Mutating a nanobody against a Perkinsus BAG domain-containing protein

The target was a BAG domain-containing protein from Perkinsus: MSALSQETCGALEELDRQLADIEAEVRQVEGELDSGCLTPERAQHVLAQVEARLDKLQFRGIDEIETGNLHSGKETAKYARKELVRRAEQLSQKIESIFRHLHAAA

The starting nanobody, numbered sequentially along its chain, was: QVQLAESGGGLVQAGGSLRLSCAASGRNVSVTAMGWFRQAPGKERDFVAGIRWSRGRIYYADSVKGRFTITRDNYKNTLYLQMDSLKPEDTAVYYCKGRYKDLSSGDYFSVWGQGTLVTVSS

Structure prediction before any mutation:
């Protein structure tokens, strides 16, 4: 694999790890809300911080990844980037849904 | 598919102001986020400011916080960047980027504009 392809794959792997951490935090918030261990106000606070991390990941991370100029591993990198995009957008929609639920309950 | 058209770039003296616009055109899409990036000659493209379209959550690069303001017009699908207290180091080509969902396929995609040049002279 070329040096450029290795750099891109490394960046995608790091973004994958960061996204997985955010996904896990959202799942934990959902579980704590369902069990009553977390108040709606506290959940909103935690989710705002999580959303800020997702904003940085998307704007400063995923949005900056370029795969079109790769010579080797191009299709694998394109697929990995596409999956990160999909997961991040779906997580954003999930966070939005939780906020809407918490506001409706108020 | 979506096309983005930036406008409002130009030459301005240090301390001055400019307002950039990014008009989006396209059918059967839903915008999820938009942002501004810039690229000075010989440098990498840098994030400037972004807005998550739902609820209007805004994120700024530290270098522009307090001087630049990102806003949107949901009716026109237009993104704005008000740039105040401009410095020579703000000289760059400014690009608009949009993140979208194709409502027919459900796929997510992103689009870059062509760029608009901002030159800040001392």
């Amino acid at each position: 694999m070329s040096a450029l392809s290795q750099e891109t794959c490394g960046a995608l792997e790091e973004l994958d790890r960061q996204l997985a951490d955010i996904e896990a935090e959202v799942r934990q918030v959902e579980g704590e809300l369902d069990s009553g261990c977390l108040t709606p106000e506290r959940a909103q606070h935690v989710l705002a911080q999580v959303e800020a991390r997702l904003d940085k990941l998307q704007f400063r991370g995923i949005d900056e990844i370029e795969t079109g100029n790769l010579h080797s591993g191009k299709e694998t990198a394109k697929y990995a980037r596409k999956e990160l995009v999909r997961r991040a957008e779906q997580l954003s929609q999930k966070i939005e849904s939780i906020f809407r639920h918490l506001h409706a309950a108020a | 598919q979506v096309q983005l058209a930036e406008s409002g770039g130009g030459l301005v003296q240090a301390g001055g102001s400019l307002r950039l616009s990014c008009a989006a055109s396209g059918r059967n899409v839903s915008v999820t986020a938009m942002g501004w990036f810039r690229q000075a000659p010989g440098k990498e493209r840098d994030f400037v400011a972004g807005i998550r379209w739902s609820r209007g959550r805004i994120y700024y690069a530290d270098s522009v916080k307090g001087r630049f303001t990102i806003t949107r017009d949901n009716y026109k699908n237009t993104l704005y960047l008000q740039m105040d207290s401009l410095k020579p180091e703000d000289t760059a080509v400014y690009y608009c980027k949009g993140r979208y969902k194709d409502l027919s396929s459900g796929d997510y995609f992103s689009v870059w504009g062509q760029g608009t040049l901002v030159t800040v002279s001392s």

All structures and binding outcomes here were computed, not measured.

Step 1 was M34W+Y59S, and the predicted binding call was a large loss. In CDR2, Y59 had rested against target K56 and R60, whereas serine offered only a hydrogen bond to target D55. CDR1 position 34 grazed target F59 either way, so the missing ring was the more visible cost. The starting design remained the running best.

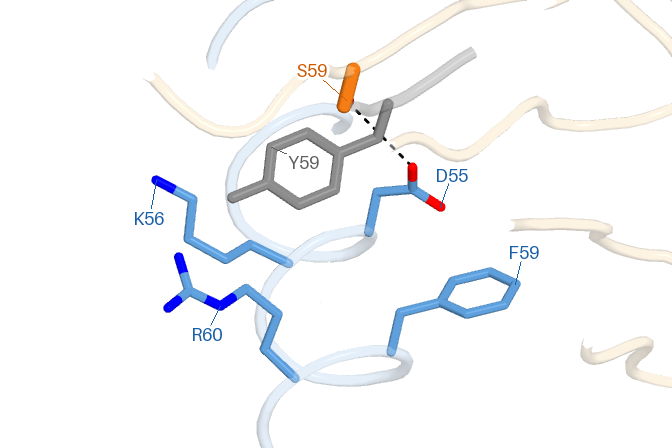
Y59S beside target D55, K56, F59 and R60, with the old side chain gray, the new one orange and the target blue. In every panel, a dashed line is a polar contact in that particular model; some don't hold up in repeat predictions, and the text doesn't count them.

In step 2, R52L+R55Y left a far weaker predicted binder, with no reliable placement on the target. These CDR2 arginines had formed salt bridges, R52 with target E51 and D55, and R55 with target E51 and E96. Neutral side chains probably left this acidic patch without partners.

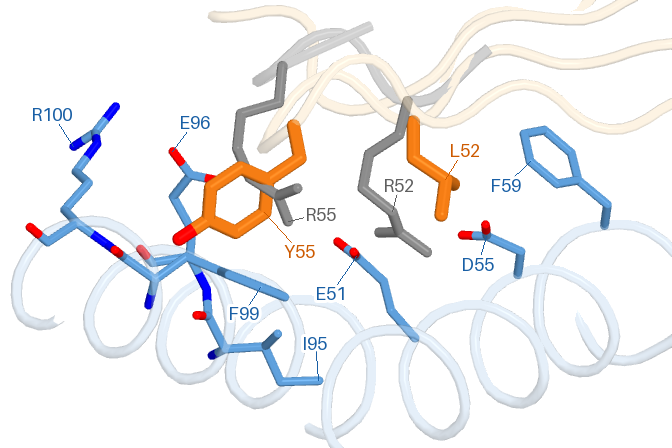
R52L+R55Y laid onto the earlier pose, near target E51, D55 and E96.

Were G50R+Y108M adopted in step 3, the target was expected to be held far more weakly. No dependable pose emerged. G50 in CDR2 had just brushed target F59, and Y108 in CDR3 had lain against target R86 and E89. Crowding by arginine or loss of the ring could have been responsible.

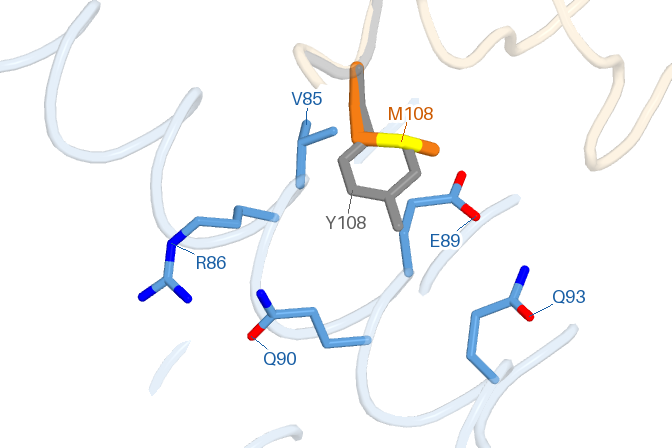
Y108M laid onto the earlier pose, near target R86 and E89.

Swapped into the running best in step 4, R55S+R57D severely impaired predicted binding and left the pose uncertain. R57, also in CDR2, had bridged target E51 and D55 and hydrogen-bonded to the target's A48 backbone. Aspartate there would likely repel those acids, while serine could not replace the salt bridges of R55.

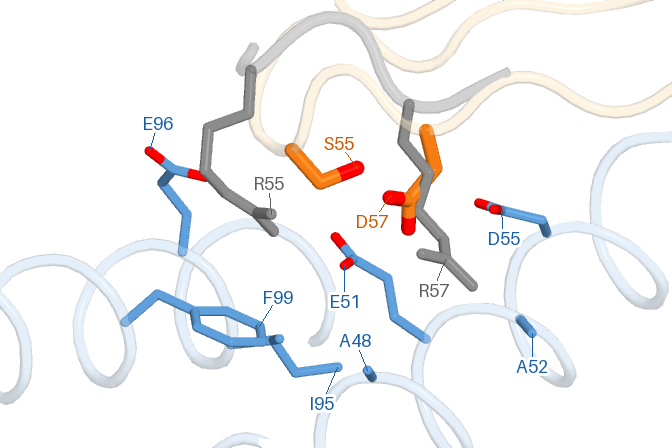
R55S+R57D laid onto the earlier pose, near target E51, D55 and E96.

For S54A+R55G in step 5, the computed call was a large loss. Neither new CDR2 residue kept a stable contact. Gone were the S54 hydrogen bond to target E96, the R55 salt bridges, and the R55 packing against target E96 and F99. The loop probably needed this polar grip.

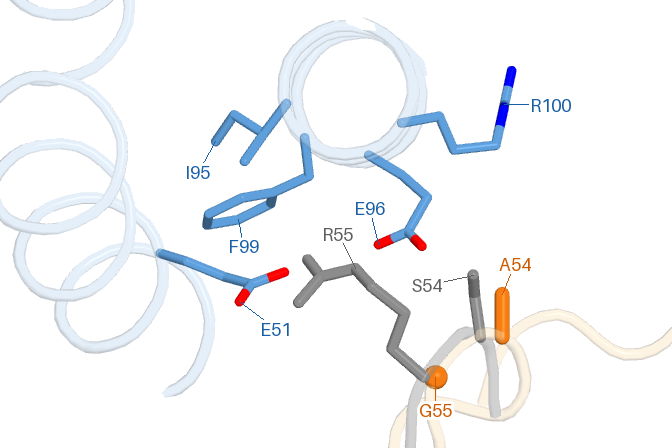
S54A+R55G near target E51, E96 and F99.

Step 6, I51V+R57E, gave a much weaker binder in the prediction, without a trustworthy pose. CDR2 residue I51 had scarcely reached target F59, so the likelier cause was the charge reversal beside target E51 and D55.

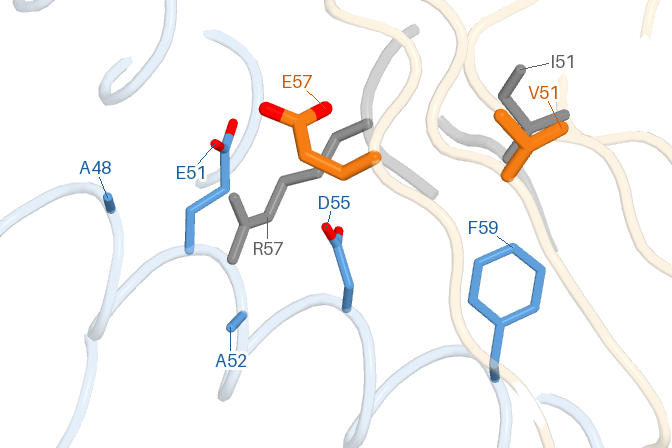
I51V+R57E near target E51, D55 and F59.

With A33S+R52F+R99W in step 7, the modelled hold on the target was far looser. CDR1 position 33 still met target F59. Binder F52 lay against target D55, Q58 and F59, and W99 in CDR3 against target D63, but the R52 salt bridges were gone, as were those from R99 to target D63 and E89. The pose shifted, breaking hydrogen bonds from binder T32 and S54 to target E89 and E96, respectively. Aromatic packing apparently could not substitute for charge pairing.

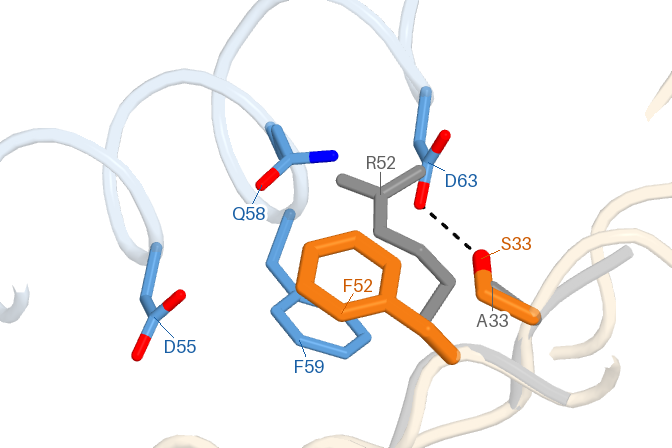
A33S+R52F near target D55, Q58, F59 and D63, with the old binder laid onto the new pose.

Introduced in step 8, R55W+R99N sharply reduced predicted binding, and the binder could not be placed with confidence. Arginines that had paired with target E51, E96, D63 and E89 became neutral residues, which plausibly weakened the CDR2 and CDR3 anchors together.

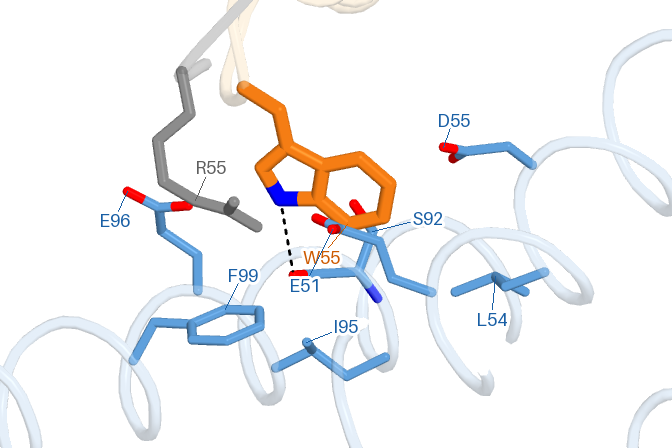
R55W near target E51, E96 and F99.

Step 9 was V29G+K101R+Y108W, and the predicted call was a gain. W108 kept the tyrosine's contacts with target R86 and E89 and extended along the helix to Q90 and Q93. Binder R52 gained packing on target D55 and F59 and a salt bridge to E89, while binder R99 stopped packing on target Q58. G29 in CDR1 made no lasting contact, and R101 in CDR3 only skimmed target Q93. The broader ring may have helped, though it was not tested alone. All three mutations entered the running best.

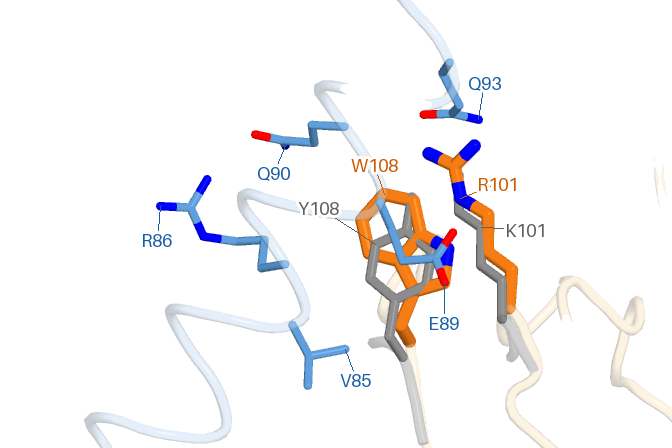
Y108W and K101R near target R86, E89, Q90 and Q93.

In step 10, R52H+R57K+R99S made the binder far weaker by prediction, with no settled pose. The three arginines had together bridged target E51, D55, D63 and E89. Lysine retained a charge, but serine and the mostly neutral histidine were probably poor partners for these acids.

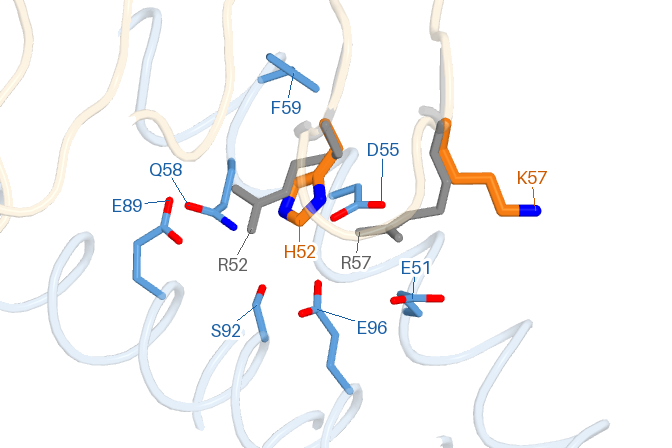
R52H+R57K laid onto the earlier pose, near target E51, D55 and E89.

Adopting S30T+S104V in step 11 was predicted to hold the target more tightly. Neither CDR1 position 30 nor CDR3 position 104 touched the target consistently, before or after, so the contacts did not explain the result. Both mutations were carried forward.

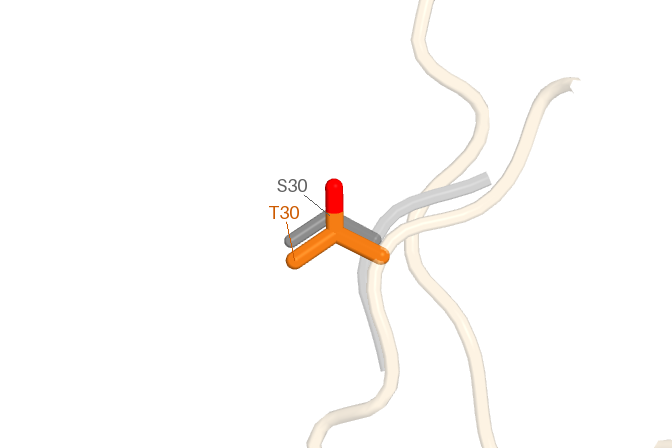
S30T, with no target residue close enough to draw.

Swapped into the running best in step 12, Y59H+S110D boosted predicted binding. H59 reproduced what tyrosine was by then doing, lying against target A52, D55, K56 and F59 and hydrogen-bonding to D55. In CDR3, D110 formed a salt bridge to target R81 where serine had made no steady contact. That pairing may have outweighed the like charges now close together (binder D110 near target D63, binder K97 and R99 near target R81) and the loss of the binder T32 hydrogen bond to target E89. Both mutations were kept.

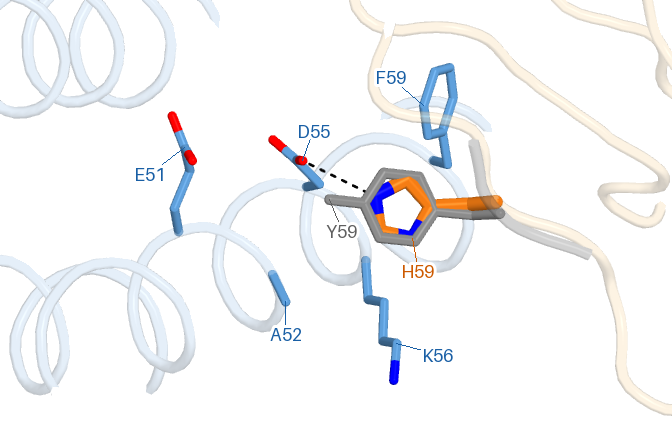
Y59H near target A52, D55, K56 and F59.

The computed call for G50P+R52K+R57K in step 13 was a large loss. The lysines preserved salt bridges to target E51 and D55, though position 52 traded its bridge to target E89 for hydrogen bonds to Q58 and S92. P50 pressed against target F59, while framework F47 lost its packing there, and both it and framework F37 lost their packing on target E64. Proline may have displaced the framework, but the lysines could also have contributed.

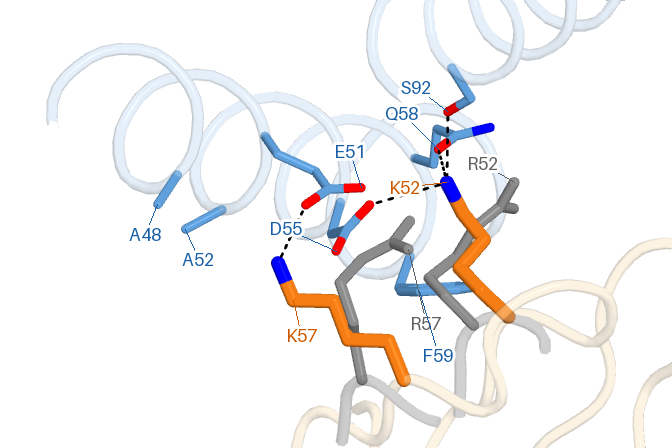
R52K+R57K near target E51, D55, Q58 and S92.

Step 14, G50I+S54K, left a much weaker predicted binder. K54 gave up the serine's hydrogen bond to target E96 and brought positive charge near target R100. I50 leaned on target F59, and binder R55 gained packing on target E96, but binder F37 again came away from target E64 and binder R52 lost its grip on target D55. Both repulsion and crowding were plausible causes.

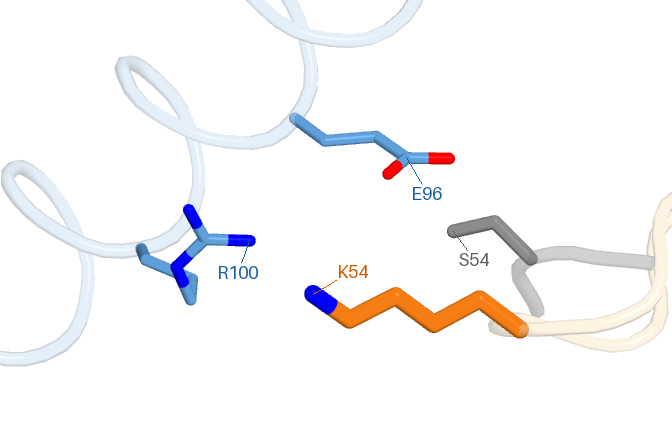
S54K near target E96 and R100.

Were K97A+W108H adopted in step 15, the target was expected to be bound far more loosely. Alanine removed the salt bridge from CDR3 residue K97 to target D63. The pose shifted, with H108 sitting against target Q58 and F59, away from the helix tryptophan had covered. Binder R52 found new contacts, but binder F37 lost target D63 and E64. Either mutation could have unseated the loop.

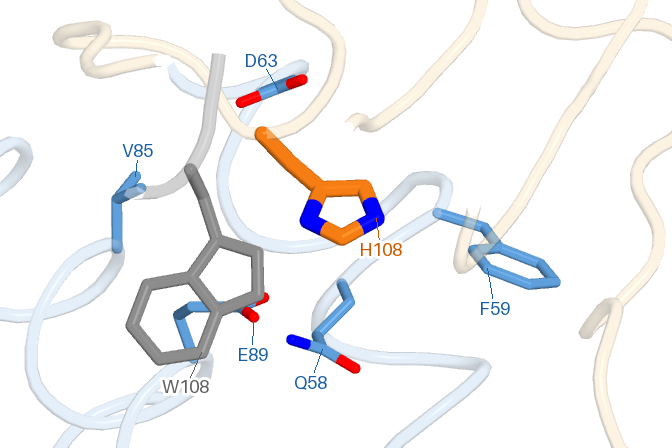
W108H near target Q58, F59, D63 and E89, with the old binder laid onto the new pose.

Placed in the running best in step 16, H59Y+W108Y did not appreciably alter predicted binding. Y59 matched the histidine's contacts. Y108 touched only target E89, but the binder T32 hydrogen bond to that residue returned, perhaps compensating. Tryptophan's wider reach thus seemed dispensable in this setting. The running best was left unchanged.

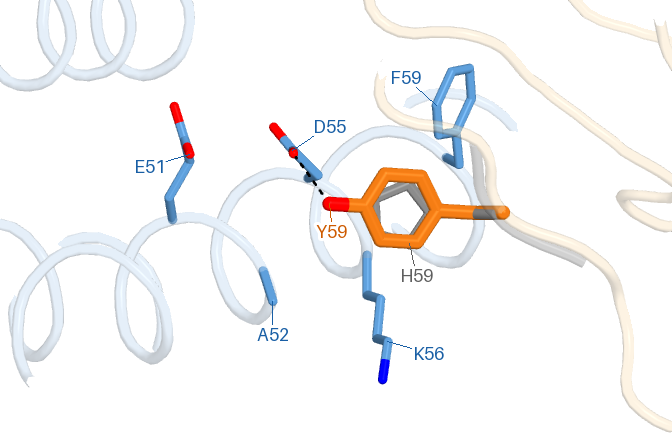
H59Y near target A52, D55, K56 and F59.

The best design overall came from step 12 and carried V29G+S30T+Y59H+K101R+S104V+Y108W+S110D. Its predicted binding was far better than that of the start, and its interface was modelled with confidence.

Its sequence was: QVQLAESGGGLVQAGGSLRLSCAASGRNGTVTAMGWFRQAPGKERDFVAGIRWSRGRIHYADSVKGRFTITRDNYKNTLYLQMDSLKPEDTAVYYCKGRYRDLVSGDWFDVWGQGTLVTVSS

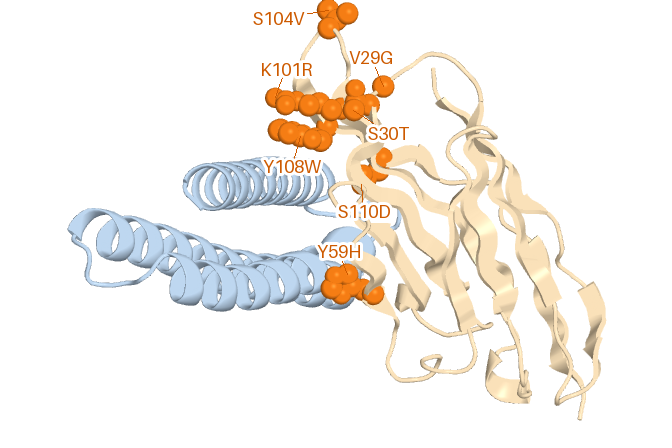
The final complex, with the target pale blue, the binder pale orange and side chains that differ from the start shown as orange spheres.

The predictions favored a binder that met this target's acidic helices with long, positive side chains: R52, R55 and R57 facing target E51, D55, E89 and E96, and K97 and R99 facing target D63, with R99 also reaching E89. Binder S54 supplied a small hydrogen-bonding partner for target E96, and binder D110 an acid for target R81. Rings suited binder position 59 (histidine or tyrosine) against target A52, D55, K56 and F59, and position 108 (tryptophan or tyrosine) against target E89. Framework F37 and F47 together covered target F59, R60, D63 and E64, while framework R45 paired with target E66.

The predictions disfavored replacing the interface arginines, especially with neutral or acidic residues, as well as enlarging G50, putting lysine at position 54, removing the charge at 97, or dropping the rings at 59 and 108. Because every mutation was tested in combination, these preferences remained inferences.